Researcher: The target is a DUF3299 domain-containing protein from a Saprospiraceae bacterium: MKIINNKFRYAVLALILFQVCSLKAQGDWELLSKVSFKKMMDENMGFEVDFPLFSKDLQSRENTLVELRGFIIPTDGYKNQQEFVFSQFPYKNCFFCGGAGPETVIEVHTLKPILYTSEKITLRGKLKLNRSDLNRLMFQLSNAEKIDP

The starting nanobody, numbered sequentially rather than by an antibody scheme, is: DVQLVESGGGLVQPGGSLRLSCAASGFNFEFKIMGWFRQAPGKEREFIGAITSIRGNTYYAVSEKGRFTISRDNSKNTLYLQMNSLRPEDTAVYYCAALDFSIYPYYPESYDYWGQGTLVTVSS

Predicted structure:
Amino acid sequence: MKIINNKFRYAVLALILFQVCSLKAQGDWELLSKVSFKKMMDENMGFEVDFPLFSKDLQSRENTLVELRGFIIPTDGYKNQQEFVFSQFPYKNCFFCGGAGPETVIEVHTLKPILYTSEKITLRGKLKLNRSDLNRLMFQLSNAEKIDP
Amino acid sequence: DVQLVESGGGLVQPGGSLRLSCAASGFNFEFKIMGWFRQAPGKEREFIGAITSIRGNTYYAVSEKGRFTISRDNSKNTLYLQMNSLRPEDTAVYYCAALDFSIYPYYPESYDYWGQGTLVTVSS
């Protein structure tokens, strides 16, 4: 029956689209995971460092809007509520606790203060890639704003 | 007031052991990667190692691996450095430091807060 087969195909397509939308609601952390690391010897300091290598996909998104769903990590910079670390994972599993890699955190800079919450939130902002500044994370989200559901 | 205060330095014979402590206050200790550095006279500050918070993953300078052990006690806001098989070239001022915004725990420039240091002298 062609009509029954078409309704089934549309239902399967709708389920696939729903799951894609659900993955998008978790944000662009998949994009940020497209970083690799090169071990390099620091001749002056005598140790190996992991230097980030941003993929072409990731570099192509520099200066574009991205959306991330995650958790505020309360650091000393959070005092002004406009600068803080944002993590893909909650505190217990975050990068600073040894639970995840450096690709799972981003430095957030907002135009307006964002009230602290321990709940998962969505942020949208302009992606910046930091290649060399030792005092910053390798990812920054500039002009960031909270997106209400 | 952020404070990092090292203690436990002193004079020790070659082959000996020493345990350094770093008492921290004025910041969220459990959210920090903590590091140990040292500086011998006339030399640049040298990375020894770093430790993450809850999971306690450790990172060591290649040259120090196996002799030094970093640990922490988040309930006491205290960082530790156990040094074994000490040599005269380990003579230095030892510093603890706290890292807020970096993935590069190896460079002194990555660290936001520093202690005053404790002197370790390894001499017969």
């Amino acid at each position: 029956m062609k009509i029954i087969n078409n309704k089934f195909r549309y239902a399967v397509l709708a389920l696939i689209l729903f799951q894609v939308c659900s993955l998008k609601a978790q944000g662009d952390w998949e994009l940020l995971s497209k970083v690799s690391f090169k071990k390099m010897m620091d001749e002056n300091m005598g140790f190996e460092v992991d230097f980030p290598l941003f993929s072409k996909d990731l570099q192509s998104r520099e200066n574009t809007l991205v959306e991330l769903r995650g958790f505020i990590i309360p650091t000393d910079g959070y005092k002004n509520q406009q600068e803080f670390v944002f993590s893909q994972f909650p505190y217990k599993n975050c990068f600073f606790c040894g639970g995840a890699g450096p690709e799972t955190v981003i430095e957030v800079h907002t135009l307006k203060p964002i009230l602290y919450t321990s709940e998962k939130i969505t942020l949208r902002g302009k992606l910046k890639l930091n290649r060399s500044d030792l005092n910053r994370l390798m990812f920054q989200l500039s002009n960031a704003e909270k997106i209400d559901p | 007031d952020v404070q990092l205060v090292e203690s436990g330095g002193g004079l020790v014979q070659p082959g000996g052991s020493l345990r350094l402590s770093c008492a921290a206050s004025g910041f969220n200790f459990e959210f920090k990667i903590m590091g140990w550095f040292r500086q011998a006279p006339g030399k640049e500050r040298e990375f020894i190692g770093a430790i993450t918070s809850i999971r306690g993953n450790t990172y060591y300078a290649v040259s120090e691996k196996g002799r030094f052990t970093i640990s922490r006690d988040n309930s006491k806001n205290t960082l530790y450095l156990q040094m074994n098989s000490l040599r005269p070239e380990d003579t230095a001022v030892y510093y603890c430091a706290a890292l807020d915004f970096s993935i590069y725990p190896y460079y002194p420039e990555s660290y936001d807060y520093w202690g005053q240091g404790t002197l370790v002298t390894v001499s017969s």

Modeller: All structures and binding outcomes here are computed predictions, not laboratory measurements.

Researcher: What does F31→V do in the binder's CDR1?

Modeller: It is predicted to be harmless, without benefit, so the starting design stays. Phenylalanine rests against target P74 and Y91, and valine against I73 and Y91. A smaller hydrophobic side chain seems sufficient here.

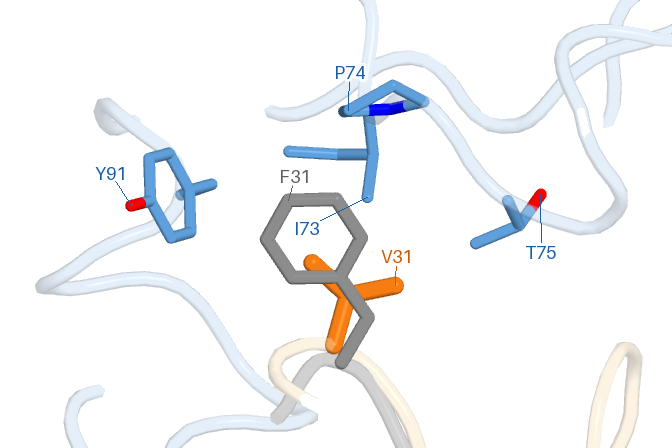
F31→V, with the old side chain gray, the new one orange, and target I73, P74, T75 and Y91 blue. Dashes in these pictures mark polar contacts in a single prediction; the text counts only contacts that most of the models share.

Researcher: And D100→R, in CDR3?

Modeller: That is predicted to stabilize the complex greatly. Aspartate sits near another negative charge, target D76. Arginine instead forms a salt bridge with target E83 and a hydrogen bond to the backbone of N135. Replacing repulsion with attraction probably explains the gain, despite the positive target R136 nearby. This becomes the best design so far.

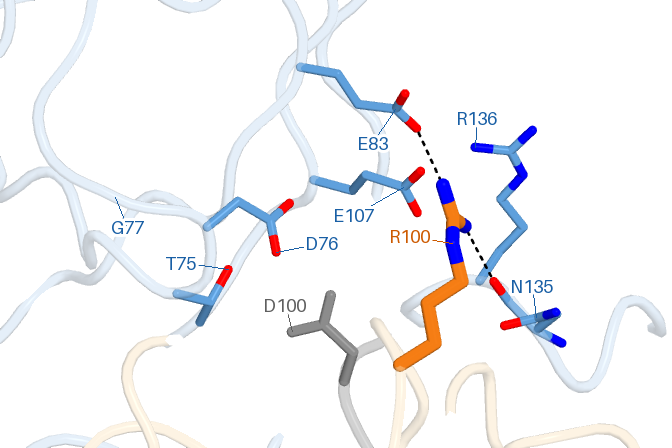
D100→R among target residues including D76, E83, N135 and R136.

Researcher: What about its neighbor, F101→I?

Modeller: The substitution is predicted to be harmful, so F101 stays. Phenylalanine touches target E83, F84, V85, E107 and L137, and its backbone hydrogen-bonds to those of R136 and L137. Isoleucine retains only the packing against V85 and L137, and binder R100 loses its salt bridge. The broad ring may hold this stretch of loop in place.

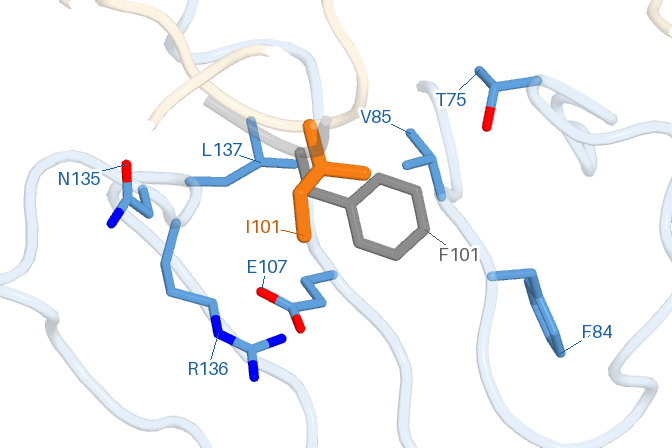
F101→I near target residues including F84, V85, E107 and L137.

Researcher: How does R55→K fare in CDR2?

Modeller: It is predicted to be neutral and is not kept. Lysine loses the hydrogen bond to target N93 but preserves the backbone bond with C97 and still lies along C97, G98 and G99. The N93 bond therefore looks dispensable.

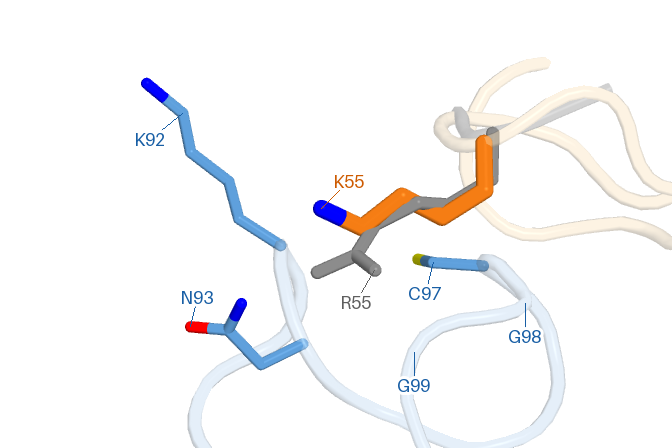
R55→K beside target K92, N93, C97, G98 and G99.

Researcher: And R55→G/N57→H in the same loop?

Modeller: Together they are predicted to destabilize the complex, and both are dropped. Neither new residue touches the target steadily, so R55's contacts disappear along with N57's hydrogen bond to the backbone of target G98. That lost grip is a likely cause, though the two substitutions cannot be judged separately.

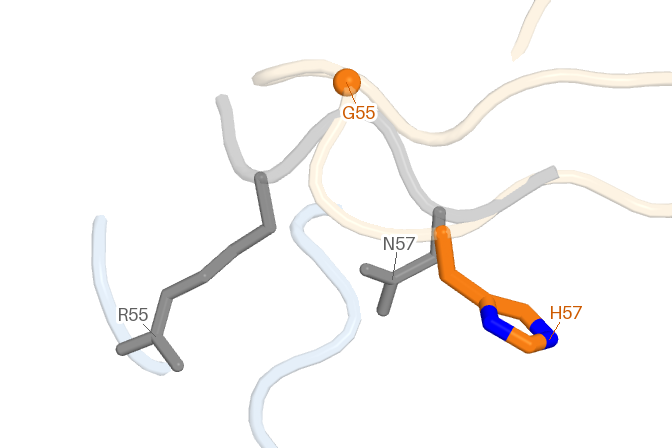
R55→G/N57→H, with the old binder overlaid on the new pose and no target residue close enough to draw.

Researcher: What happens with T52→Y, also in CDR2?

Modeller: The prediction is that it is harmless but no improvement, so T52 remains. Threonine touches target C97 and G98, and tyrosine reaches F95 and F96 as well. There appears to be room for a ring, but the added contacts bring no evident advantage.

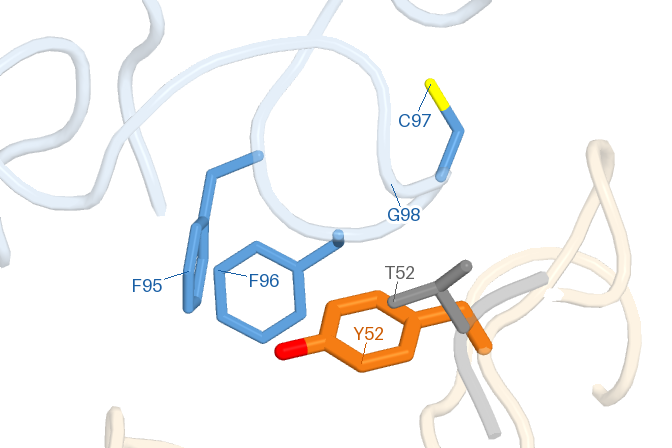
T52→Y with target F95, F96, C97 and G98.

Researcher: What does S102→L do in CDR3?

Modeller: It is predicted to be very harmful and is discarded. Serine hydrogen-bonds to the backbone of target L134, which a leucine side chain cannot do. The variant's modelled placement is too uncertain to describe new contacts, so losing that bond and adding bulk are only plausible causes.

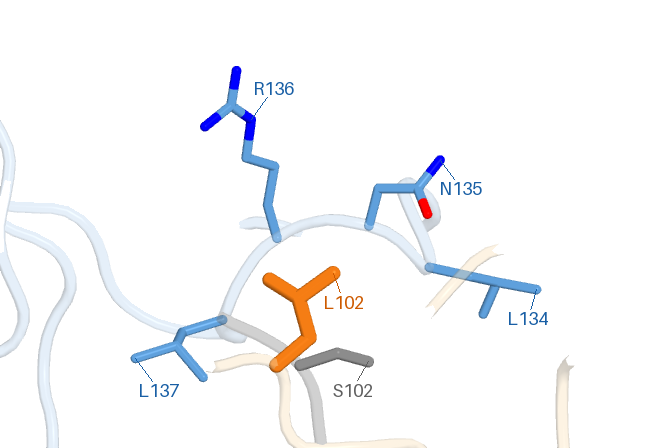
S102→L with target L134, N135, R136 and L137.

Researcher: And K32→R, in CDR1?

Modeller: This one is predicted to be helpful. In the best design so far, lysine simply leans against target T75. Arginine keeps that contact, hydrogen-bonds to the T75 backbone and forms a salt bridge with target D76, which binder R100 now pairs with too. Although binder N28 loses its T75 contacts, arginine's broad, charged end seems well suited to engaging several oxygens at once. R32 is carried forward alongside R100.

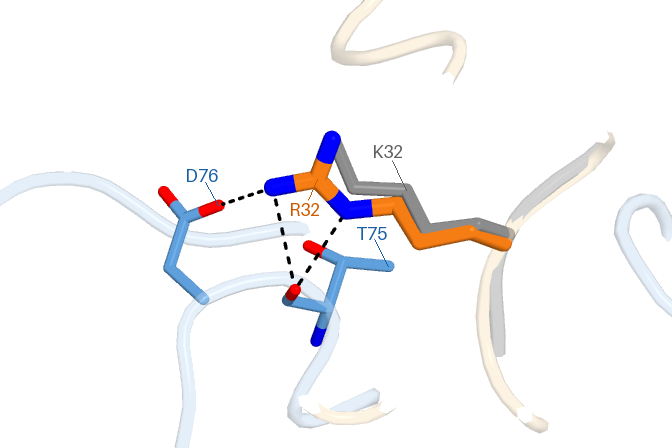
K32→R beside target T75 and D76.

Researcher: How about N28→R/F31→V in that loop?

Modeller: The pair is predicted to destabilize the complex and is left out. R28 touches target P74 but lacks asparagine's hydrogen bond to its backbone and the contact with Y78. Of phenylalanine's target partners, now I73, P74, T75 and Y91, valine keeps only Y91. Binder R100 also loses both salt bridges. Valine alone is tolerated in the starting design, but that different background prevents assigning the loss to R28.

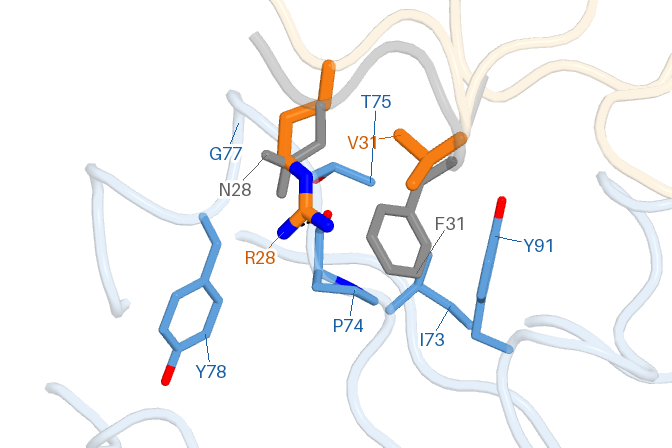
N28→R/F31→V near target residues including I73, P74, Y78 and Y91.

Researcher: What about S102→K in CDR3?

Modeller: A large destabilization is predicted, so serine stays. Lysine gains a salt bridge with target E107 and a hydrogen bond to the N135 backbone, but gives up the L134 bond and approaches the positive R136. Taken with leucine, this suggests the site needs a small side chain able to bond to target L134.

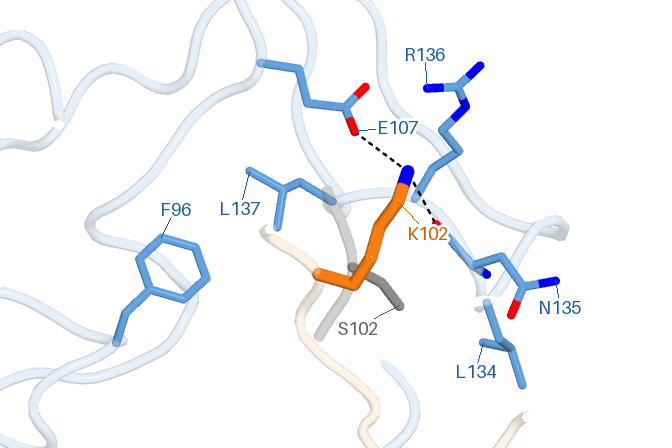
S102→K among target residues including E107, L134, N135 and R136.

Researcher: And Y106→L, further along CDR3?

Modeller: It is predicted to be harmless, with no gain to carry forward. Tyrosine lies against target F47 and V49, whereas leucine reaches only F47. Neither the ring nor the V49 contact seems essential at this position.

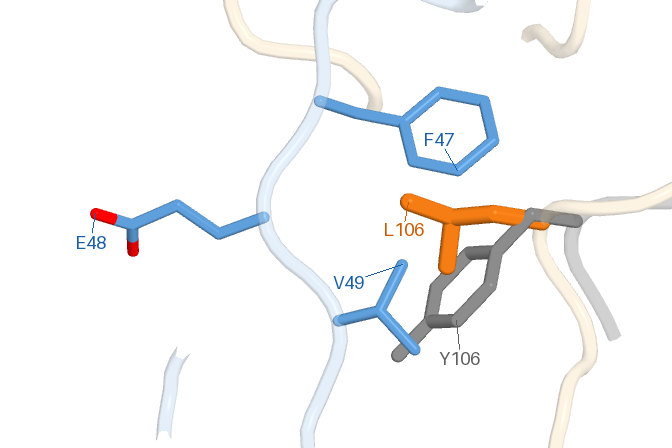
Y106→L beside target F47, E48 and V49.

Researcher: What does N28→T do in CDR1?

Modeller: Predicted stability is about the same, and N28 stays. Threonine preserves the hydrogen bond to the backbone of target P74 and the contact with Y78, and adds a bond to the T75 backbone. Either small polar residue apparently fills the role.

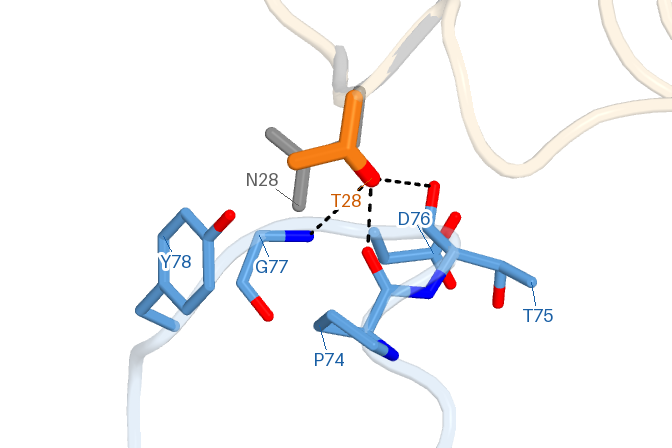
N28→T along target P74, T75, D76, G77 and Y78.

Researcher: How does F31→M/S110→V fare, across CDR1 and CDR3?

Modeller: This variant is predicted to be harmful and is set aside. Methionine keeps target P74 and Y91 but loses I73 and T75. Valine touches target L134 and N135, yet has no hydroxyl to maintain serine's bond to the L134 backbone. Binder F101 also loses contact with target E83 and F84. Either substitution, or both, could be responsible.

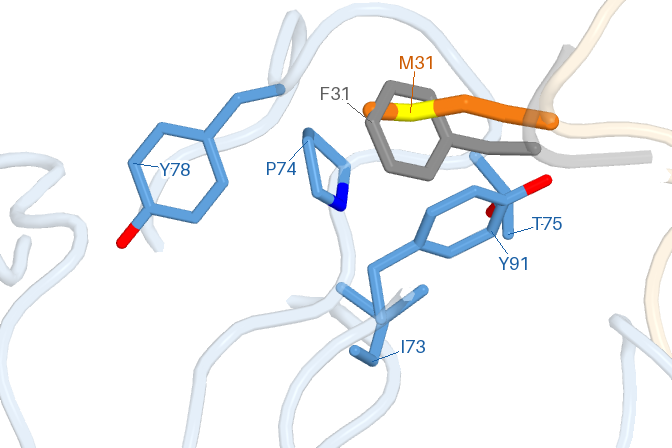
F31→M with target I73, P74, T75, Y78 and Y91.

Researcher: And Y106→T in CDR3?

Modeller: That is predicted to be neutral, so the best design so far is unchanged. Like leucine, threonine keeps target F47 and gives up V49, suggesting that the position also accepts a small polar side chain.

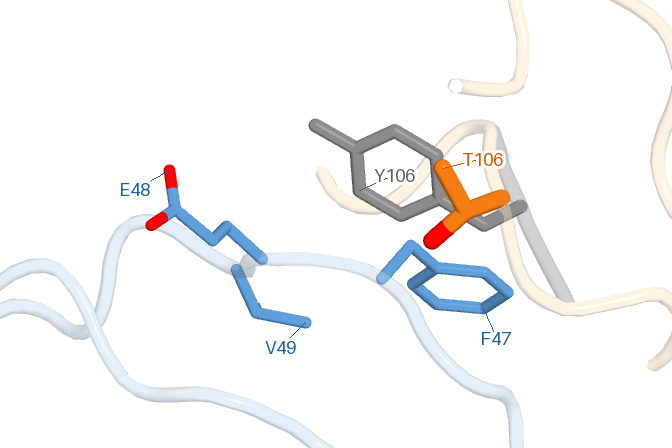
Y106→T beside target F47, E48 and V49.

Researcher: What about S53→N in CDR2?

Modeller: It is predicted to destabilize the complex, and S53 is retained. Serine nestles against target C97 while its backbone hydrogen-bonds to that of F96. Asparagine trades both for a hydrogen bond to target Y91. Serine's small size may be what lets the two backbones meet.

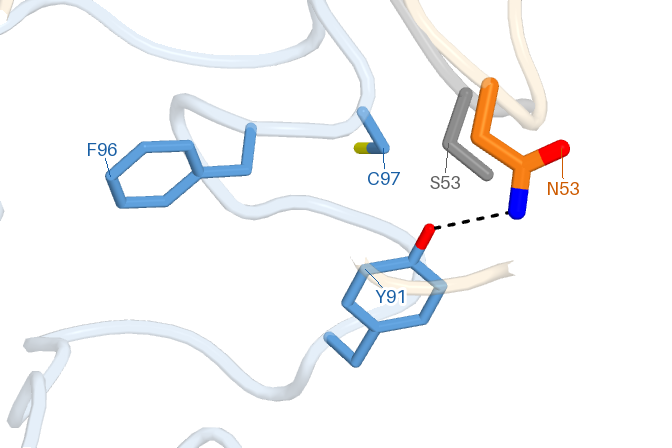
S53→N with target Y91, F96 and C97.

Researcher: What happens with N28→Y/F31→I in CDR1?

Modeller: The combination is predicted to be harmful and is not adopted. Tyrosine touches target G77 in place of the P74 hydrogen bond and Y78 contact, while isoleucine keeps only T75 and Y91. Binder R32 loses its bond to target T75, and binder R100 its salt bridge with target D76. The pair seems to disturb this polar network, though each substitution's share is unknown.

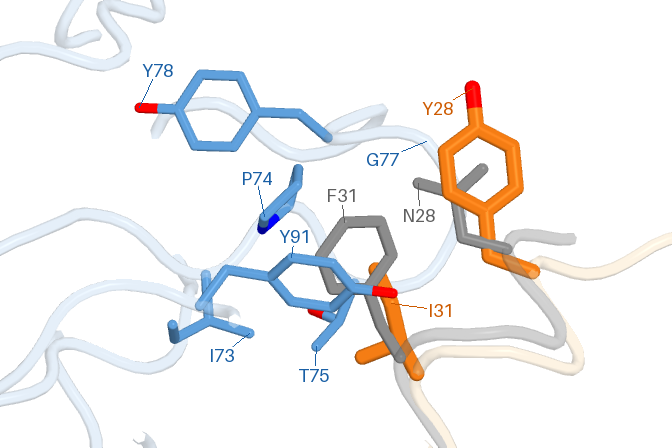
N28→Y/F31→I near target residues including P74, T75, G77, Y78 and Y91.

Researcher: And Y59→L/Y106→E, in CDR2 and CDR3?

Modeller: Together they are predicted to stabilize the complex, and both are kept. Binder position 59 makes no steady target contact with either side chain, and glutamate at 106 keeps target F47 while losing V49. Elsewhere, binder S53 gains a hydrogen bond to the backbone of target F96, and binder F101 loses its backbone bond with target L137. These contacts do not clearly explain the gain, and neither substitution can be credited alone.

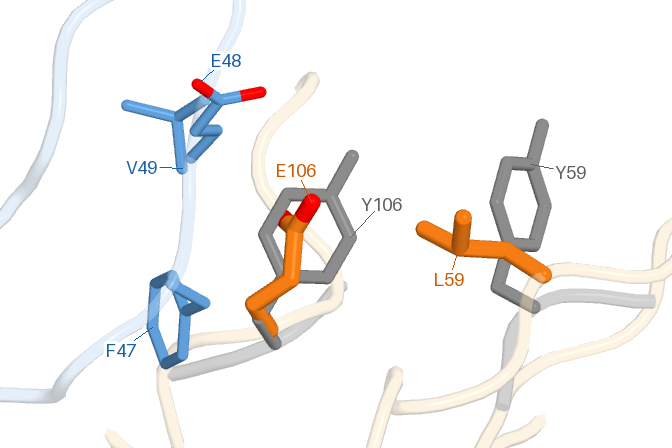
Y59→L/Y106→E, with target F47, E48 and V49.

Researcher: Which design is best overall?

Modeller: The one carrying K32→R/Y59→L/D100→R/Y106→E. It is predicted to form a far more stable complex than the starting design, with a confidently modelled interface. Its sequence is: DVQLVESGGGLVQPGGSLRLSCAASGFNFEFRIMGWFRQAPGKEREFIGAITSIRGNTLYAVSEKGRFTISRDNSKNTLYLQMNSLRPEDTAVYYCAALRFSIYPEYPESYDYWGQGTLVTVSS

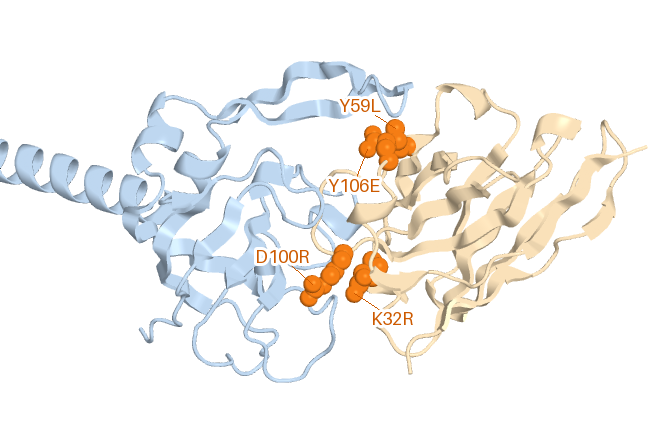
The whole final complex, with the target pale blue, the binder pale orange and side chains that differ from the start as orange spheres.

Researcher: What does this target want from a binder?

Modeller: The predictions favor positive charge facing target D76 and E83, supplied by arginine at binder position 32 and especially at 100. They also favor an aromatic ring at binder 101, against target F84 and V85, and small serines at binder 53 and 102, bonded to the backbones of target F96 and L134.

More tentatively, since the losses come from paired substitutions, they favor a small polar residue at binder 28, a hydrophobic one at 31, a long arginine or lysine at 55, and the hydrogen bonds of N57 and S110. Binder position 52 accepts threonine or tyrosine, and 106 tolerates varied side chains, with glutamate there favored together with leucine at 59.

In the binder, the predictions argue most strongly against aspartate at 100 and bulky residues at 102. They also disfavor isoleucine at 101, asparagine at 53, and paired substitutions that strip CDR1 or CDR2 of hydrogen bonds to the target's backbone.